Target, an ArsR family DNA-binding transcriptional regulator: MPDPLRAFADPTRRALLTELRVRDGQTLFELCTRLAQHHGLTPTRQAVSQHLDVLAEAGLVDRHKVGRTLVHHLDLTPLRQALAPWADLLQPDDAHPEEHREDPPDEHPCR

Starting binder, an antibody Fv: VH: QVQLVQSGAEVKKPGASVKVSCKASGYTIADYFTHWVRQAPGQGLEWMGYILAGNGLTKYNEKFRGKATMTSDTSASTAYMELSSLRSDDTAVYYCARLSDDTDYLLYWGQGTTVTVSS VL: DIVMTQSPSTLSASVGDRVTITCKASQDIDDYLAWYQQKPGKAPKLLISDADDLESGVPSRFSGSGSGTEFTLTISSLQPDDFATYFCQQDESYPFTFGQGTKLEIK

Co-folded model of the target and the binder:
């Protein structure tokens, strides 16, 4: 399964996830329109379909047919799991200071 | 029920300009791209670009940048394309069109507007 | 720009014939290709999406095939109503481009 962090790194893919977060269960055509409406992005429909393939392979989008139309659903679980080991790094600067980083006891600078 | 109705035929002299209208009914024009396609006599179809009427966002085929200007008026449910500095090789039928809800391709077309530039 | 080249430019056939029109792309366009029919004085009509998906209301005698750079439109049993010009179009990349057209003349 592709790395969800790599899938998330692309600005167009982040915009697609954002639109699915606002309204889940969208078609390719709805997503293309919302990319233009809200993000000023005009990739081809083929390019958006490729982005959705990458997101689906990373587990961030589930999709199924309704009639002739493919409908896309958001699943952020893989991204949350990928970010969980980094929770301390992501803590806001104004959080209560619970730690002070100490220099290692045997630090010796390279010359 | 989806329908695109274009303005009537135009005869212009070189150097003039023309503005073609495309009135949409059966849907909210603000939510869809309106494409423009031209067909010169004895030639194939050429994609000129599109406009998203809701926010005025445009995409042009670079061949027509500076020649064509696409605008819209959502309160009138109408898209426009203006051609400037007309030349005899701008003589063509100009179509507006909209994508299908189900595919990436142009399903709904206006009847076409013939623009004739006589030298 | 991706150049779409159709062959033949003109095709004459009789009612009941099987006809095939070819479209070649100047580079790989996967299956991002449509076929349109245009009758004199009328706007184009979408027949086939994504190389082989028949549009609703289009007679089943029409079919499409191909991927990559070579595509075909086939009419299995030509009818008088099929007299028209046919265009392919790619939407793999901007600008979208059309073939030059194939005029189908029925004898």
């Amino acid at each position: 399964m592709p790395d969800p962090l790599r899938a998330f790194a692309d600005p167009t893919r982040r915009a697609l996830l954002t639109e699915l977060r606002v309204r889940d269960g969208q078609t390719l055509f709805e997503l293309c329109t919302r990319l233009a409406q809200h993000h000023g992005l005009t990739p081809t429909r083929q390019a958006v379909s490729q982005h959705l393939d990458v997101l689906a392979e990373a587990g961030l989008v589930d999709r199924h047919k309704v009639g002739r139309t493919l409908v896309h659903h958001l699943d952020l679980t893989p991204l949350r799991q990928a970010l969980a080991p980094w929770a301390d790094l992501l803590q806001p600067d104004d959080a209560h200071p619970e730690e002070h980083r100490e220099d290692p006891p045997d630090e010796h600078p390279c010359r | 029920q989806v329908q695109l109705v274009q303005s009537g035929a135009e005869v212009k002299k070189p150097g003039a300009s023309v503005k073609v209208s495309c009135k949409a009914s059966g849907y909210t024009i603000a939510d869809y791209f309106t494409h423009w396609v031209r067909q010169a006599p004895g030639q194939g179809l050429e994609w000129m670009g599109y406009i998203l009427a809701g926010n005025g966002l445009t995409k042009y085929n670079e061949k027509f940048r500076g020649k064509a200007t696409m605008t819209s008026d959502t309160s009138a449910s109408t898209a426009y394309m203006e051609l400037s500095s007309l030349r005899s090789d701008d003589t063509a039928v100009y179509y507006c069109a909209r994508l299908s809800d189900d595919t990436d391709y142009l399903l709904y077309w206006g009847q076409g507007t013939t623009v004739t530039v006589s030298s | 720009d991706i150049v779409m080249t159709q062959s033949p430019s003109t095709l004459s056939a009789s009612v009941g014939d099987r006809v095939t029109i070819t479209c070649k792309a100047s580079q790989d366009i996967d299956d991002y290709l449509a076929w349109y029919q245009q009758k004199p004085g009328k706007a184009p009509k979408l027949l086939i999406s994504d190389a082989d998906d028949l549009e609703s209301g289009v007679p089943s005698r029409f079919s499409g095939s191909g991927s990559g750079t070579e595509f075909t439109l086939t009419i299995s049993s030509l009818q008088p109503d099929d007299f028209a010009t046919y265009f392919c179009q790619q939407d793999e990349s901007y600008p979208f481009t059309f073939g030059q057209g194939t005029k189908l003349e029925i004898k």

The target site includes helical residues F29, T33, A36, Q37, R45 and Q46, the loop from G40 to T44, and R68 in another loop. Binder residues carry HC (heavy chain) or LC (light chain) and are numbered sequentially along each chain. All structures and binding effects here are computed; none is measured. Each variant is made from, and compared with, the best design so far, called the reference.

Variant 1 is HC L57F + LC D91Y. HC L57 in CDR-H2 rests on target A36, G40 and T42, while LC D91 in CDR-L3 grazes target T44 and Q46. Is the pair predicted to be favourable or unfavourable for binding?

Result: Unfavourable, with no reliable modelled pose. Either ring may crowd the interface, but their effects cannot be separated.

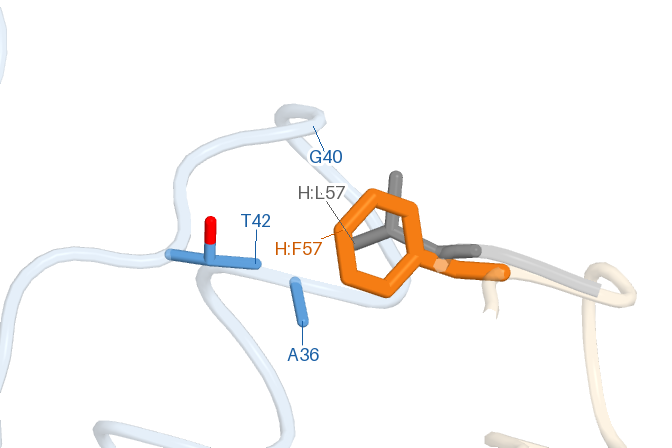
HC L57F with target A36, G40 and T42; the old side chain is gray, the new one orange and the target blue. Dashes in these pictures mark polar contacts in a single prediction; the text follows the consensus of the predictions, so the two can differ.

Variant 2 is LC D53Y, in CDR-L2, where the aspartate has no steady partner. Would the modelled binder lose grip?

Result: No, its grip is predicted to tighten, and this becomes the reference. The tyrosine lies against target R68, probably giving the arginine a broad surface that aspartate lacks.

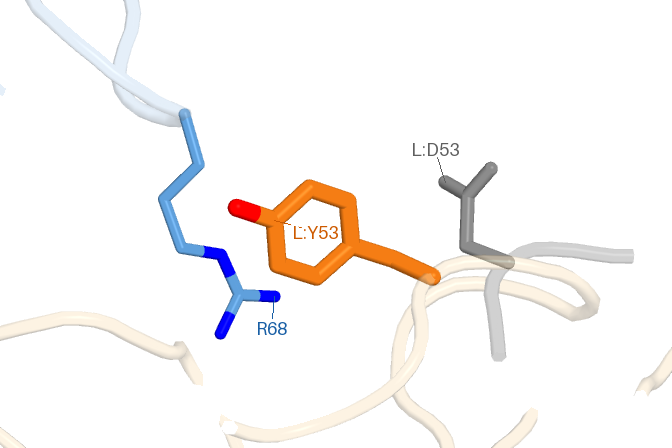
LC D53Y with target R68.

Variant 3 is HC Y105D, in CDR-H3, where the tyrosine hydrogen-bonds to target R45. Would this change be expected to mature affinity?

Result: No, predicted affinity erodes sharply, and the pose is uncertain. Despite its complementary charge, aspartate may be too short to replace the tyrosine.

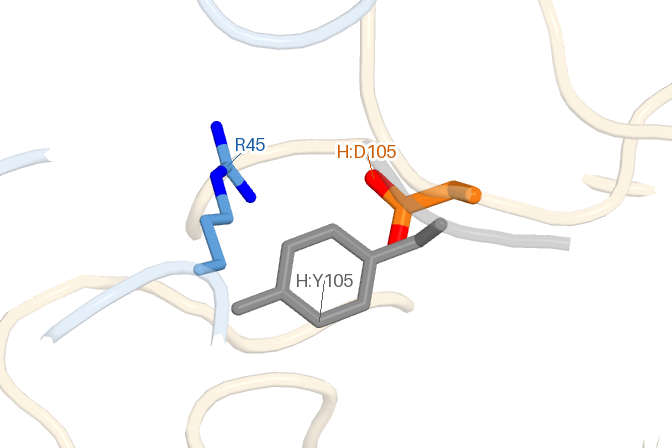
HC Y105D with target R45.

Variant 4 is HC L57Y + LC S93D. The leucine sits against target A36, G40 and T42; the CDR-L3 serine brushes target T44. Is binding predicted to be tighter than the reference's?

Result: No, it is computed to be far weaker, with no dependable pose. Both aromatic replacements of HC L57 accompany losses, suggesting limited room, though neither is tested alone.

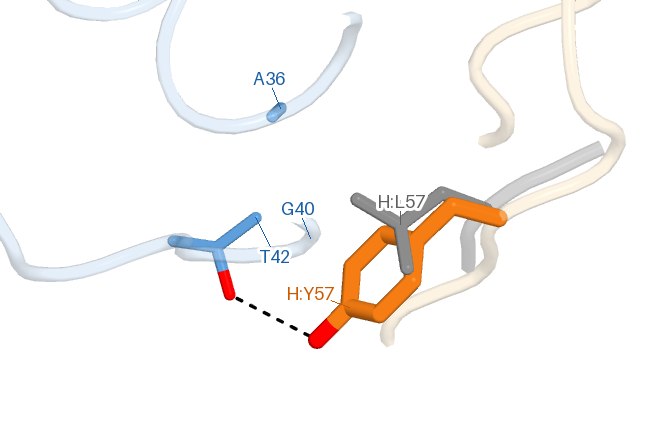
HC L57Y with target A36, G40 and T42.

Variant 5 is HC N55L + LC Y53D. The CDR-H2 asparagine hydrogen-bonds to the backbone of target A36 and Q37, and the tyrosine meets target R68. How would modelled engagement change?

Result: It weakens greatly, and the new contacts are unclear. The pair undoes the earlier gain, and leucine's side chain cannot hydrogen-bond, so both changes may contribute.

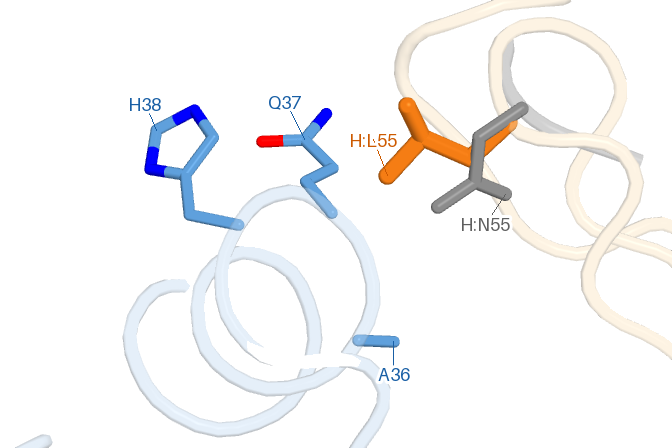
HC N55L, overlaid on the reference pose, with target A36, Q37 and H38.

Variant 6 is HC D104E + LC Y53F. The CDR-H3 aspartate lies against target R45 and forms a salt bridge with it; the tyrosine touches target R68. Could the pair give a tighter predicted hold?

Result: No, the computed hold stays similar, and the reference stands. HC E104 touches target F29 and R45 without the salt bridge. LC F53 still meets target R68, suggesting that the ring matters more than the hydroxyl.

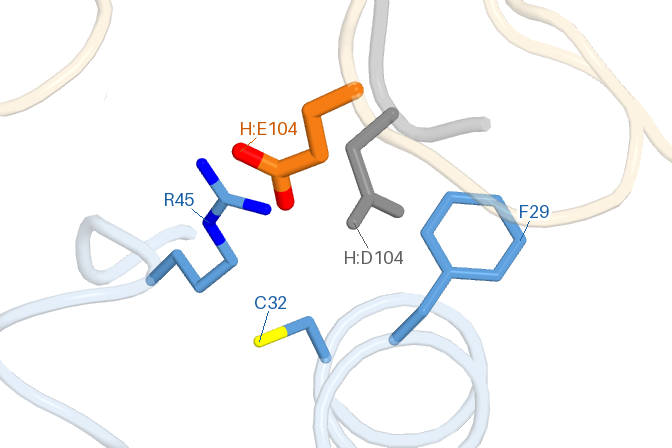
HC D104E, with the reference overlaid on the new pose, beside target F29, C32 and R45.

Variant 7 is HC F33H, in CDR-H1, where phenylalanine covers target T33 and A36. Is the predicted effect favourable or unfavourable?

Result: Strongly unfavourable, and the model cannot place the binder reliably. The smaller, more polar histidine probably suits these methyl-bearing helix residues poorly.

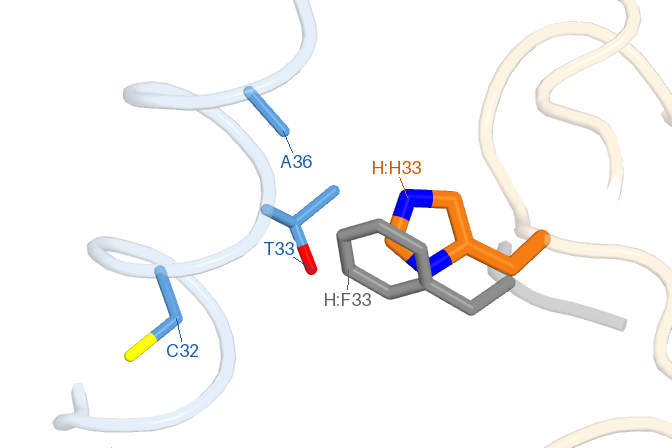
HC F33H with target C32, T33 and A36.

Variant 8 is LC Y94L. This CDR-L3 tyrosine hydrogen-bonds to the backbone of target T42 and leans on target T44. Would the modelled binder lose grip?

Result: Yes, its predicted grip loosens, leaving the pose in doubt. Leucine lacks both the ring and the hydroxyl that seem to fit this loop.

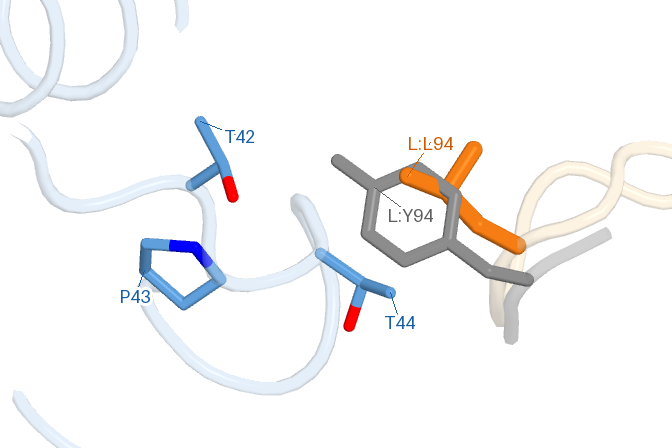
LC Y94L, overlaid on the reference pose, with target T42, P43 and T44.

Variant 9 is LC D91N. In the current reference, this aspartate forms a salt bridge with target R45. Would the change be expected to mature affinity?

Result: No, computed affinity falls steeply, and no clear pose emerges. Asparagine is similar in size but neutral, which points to the lost charge.

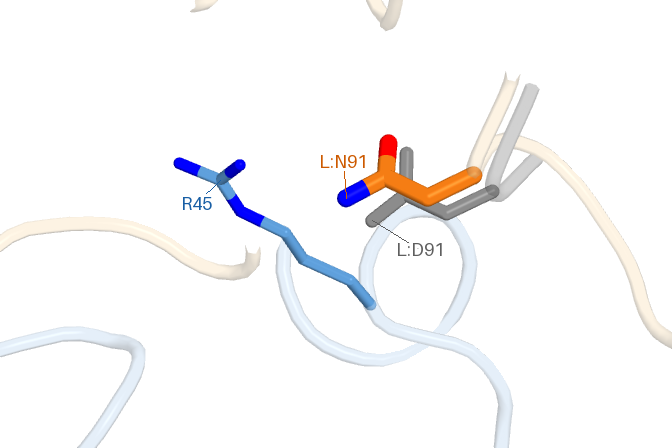
LC D91N with target R45.

Variant 10 is HC Y105E, replacing the tyrosine that hydrogen-bonds to target R45. Is it predicted to bind more tightly than the reference?

Result: No, modelled binding is much weaker and its geometry unresolved. Neither acid replaces tyrosine, so the ring's bulk and hydroxyl placement probably matter more here than charge.

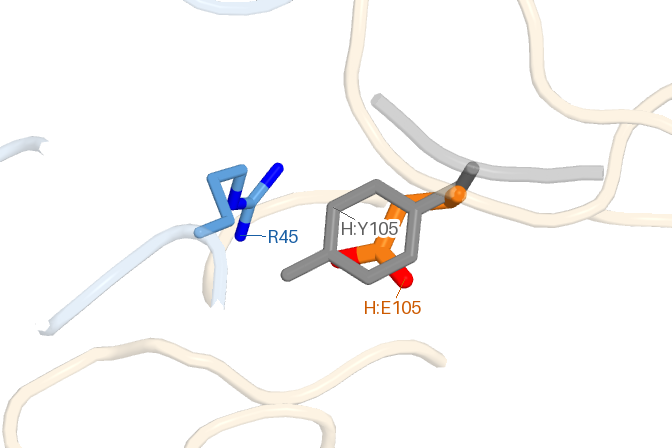
HC Y105E with target R45.

Variant 11 is LC E92Y. This CDR-L3 glutamate touches target Q46, and its backbone hydrogen-bonds to target T44. How would modelled engagement change?

Result: It strengthens in the prediction, making this the reference. Both contacts persist, and HC Y50 gains contact with target T42. The ring may cover target Q46 better than a flexible acid does.

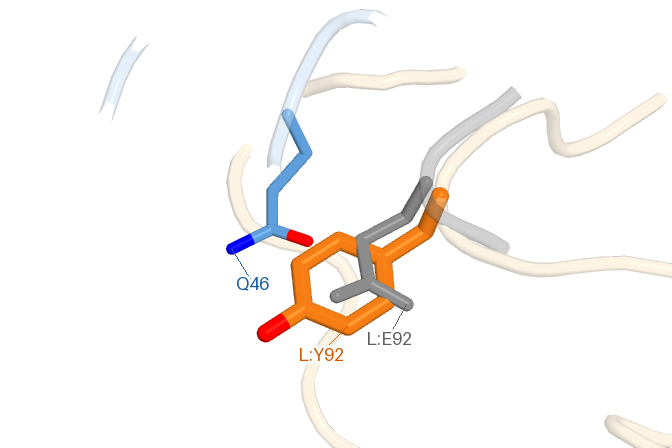
LC E92Y with target Q46.

Variant 12 is LC Y94T, replacing the tyrosine that bonds to the target T42 backbone and touches target T44. Could it give a tighter predicted hold?

Result: No, a far looser hold is expected, with no trustworthy pose. Threonine has a hydroxyl but, like leucine, probably lacks tyrosine's reach.

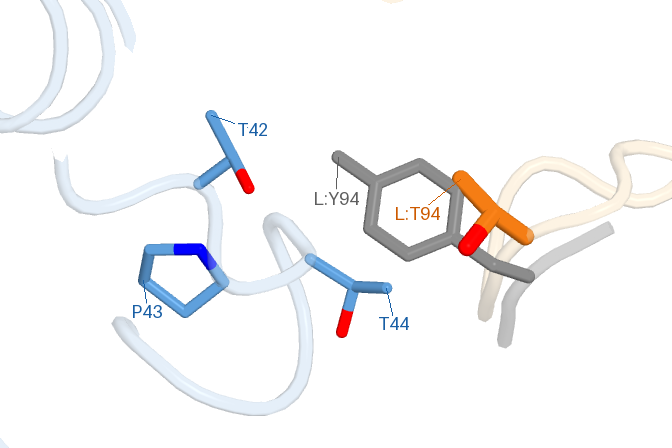
LC Y94T, overlaid on the reference pose, with target T42, P43 and T44.

Variant 13 is HC N55F, replacing the amide that bonds to the backbone of target A36 and Q37. Is the predicted effect favourable or unfavourable?

Result: Very unfavourable, and the modelled placement is unreliable. Phenylalanine, like leucine, probably leaves those backbone groups without a polar partner.

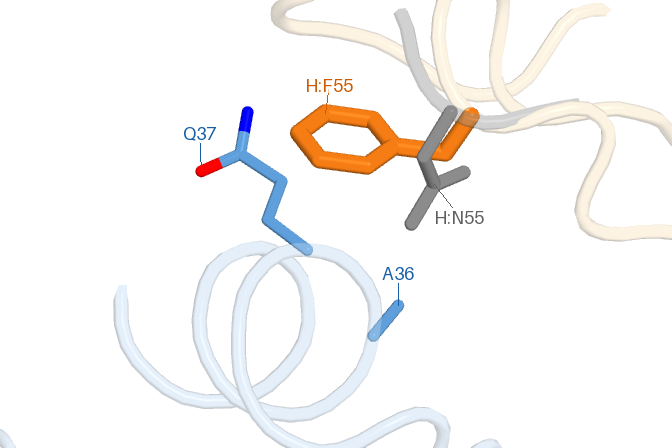
HC N55F with target A36 and Q37.

Variant 14 is HC N55Y + LC D91N. The asparagine bonds to the target backbone at A36 and Q37, and the aspartate pairs with target R45. Would the modelled binder lose grip?

Result: Yes, its predicted grip loosens greatly, with no settled pose. LC D91N is already costly alone, so the tyrosine's share is unknown.

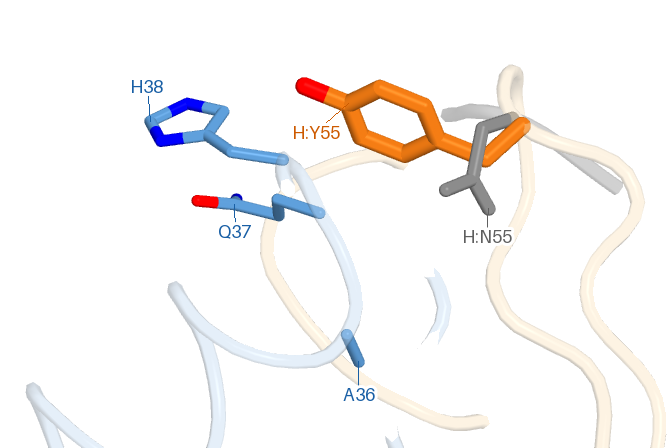
HC N55Y, overlaid on the reference pose, with target A36, Q37 and H38.

Variant 15 is LC D50L, in CDR-L2, where aspartate forms a salt bridge with target R45. Would this be expected to mature affinity?

Result: No, predicted affinity erodes severely, and the contacts cannot be assigned. Leucine probably leaves the arginine's charge poorly compensated.

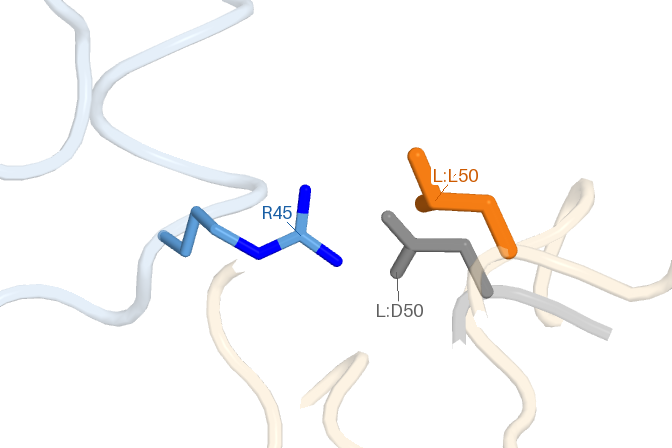
LC D50L with target R45.

Variant 16 is HC D31N + HC L99P. The CDR-H1 aspartate skims target T33 and Q37; the CDR-H3 leucine rests on target F29. Is binding predicted to be tighter than the reference's?

Result: Yes, it is computed to be far tighter, and this becomes the reference. Both new residues keep their predecessors' contacts. Elsewhere, HC F33 reaches target F29 and HC T103 meets target R45, while HC D104 loses its contact and salt bridge with that arginine. Proline may reshape CDR-H3, but neither change can be credited alone.

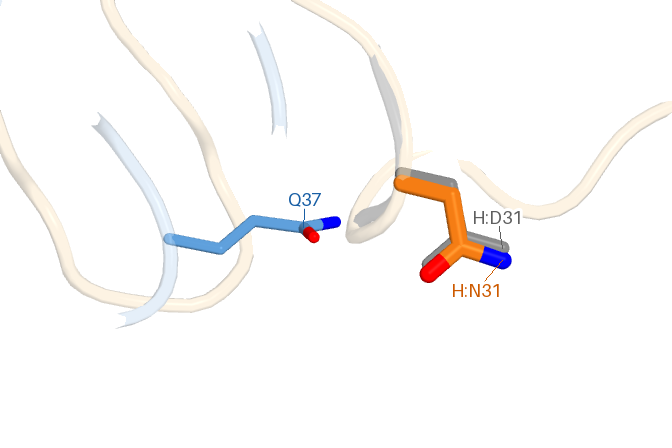
HC D31N with target Q37.

Variant 17 is LC Y32F, in CDR-L1, where tyrosine lies against target R45 and Q46. How would modelled engagement change?

Result: It is predicted to stay about the same, so the reference is kept. Phenylalanine preserves both contacts, suggesting that the hydroxyl is dispensable. HC D102 gains a salt bridge with target R68, while LC Y92 loses a hydrogen bond to target Q46.

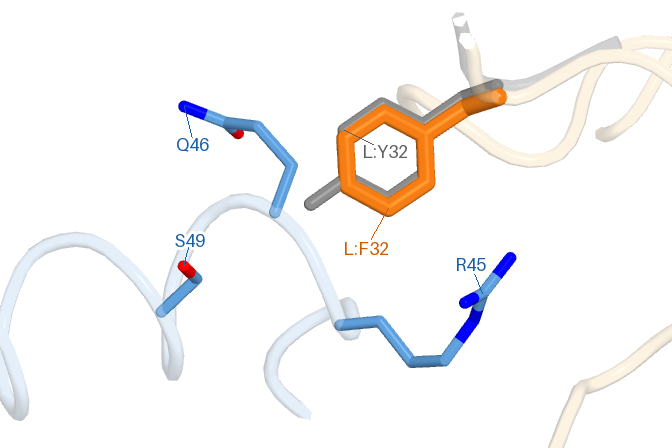
LC Y32F with target R45, Q46 and S49.

The best design is variant 16, carrying HC D31N + HC L99P + LC D53Y + LC E92Y. It is predicted to bind far better than the start, with a confidently modelled interface.

Its sequence: VH: QVQLVQSGAEVKKPGASVKVSCKASGYTIANYFTHWVRQAPGQGLEWMGYILAGNGLTKYNEKFRGKATMTSDTSASTAYMELSSLRSDDTAVYYCARPSDDTDYLLYWGQGTTVTVSS VL: DIVMTQSPSTLSASVGDRVTITCKASQDIDDYLAWYQQKPGKAPKLLISDADYLESGVPSRFSGSGSGTEFTLTISSLQPDDFATYFCQQDYSYPFTFGQGTKLEIK

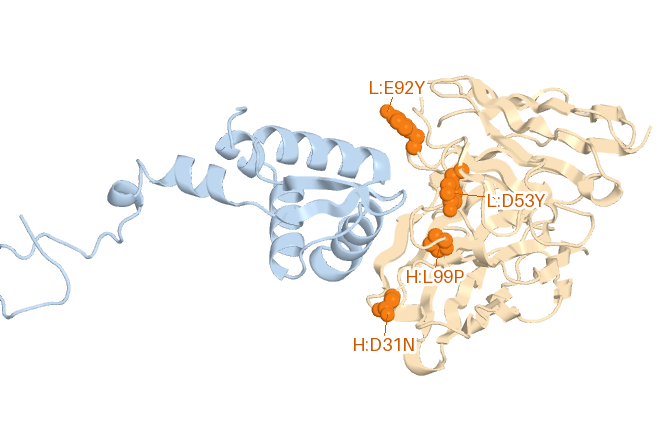
The final complex, with the target pale blue, the binder pale orange and side chains that differ from the start as orange spheres.

The predictions favour a binder that surrounds target R45 with acids at LC 50 and LC 91, tyrosine at HC 105 and an aromatic ring at LC 32. The salt bridge from HC 104 appears dispensable. Along the target helix and adjoining loop, they favour phenylalanine at HC 33 and probably leucine at HC 57 for nonpolar contact, with HC N55 and LC Y94 bonding to the backbone. They also reward a ring at LC 53 against target R68, tyrosine at LC 92 against target Q46, and HC N31 together with HC P99.

They argue against neutralising LC 50 or LC 91, placing acids at HC 105 or histidine at HC 33, shortening LC 94, and making HC 55 hydrophobic. Rings at HC 57 also look risky, though that evidence comes only from paired changes.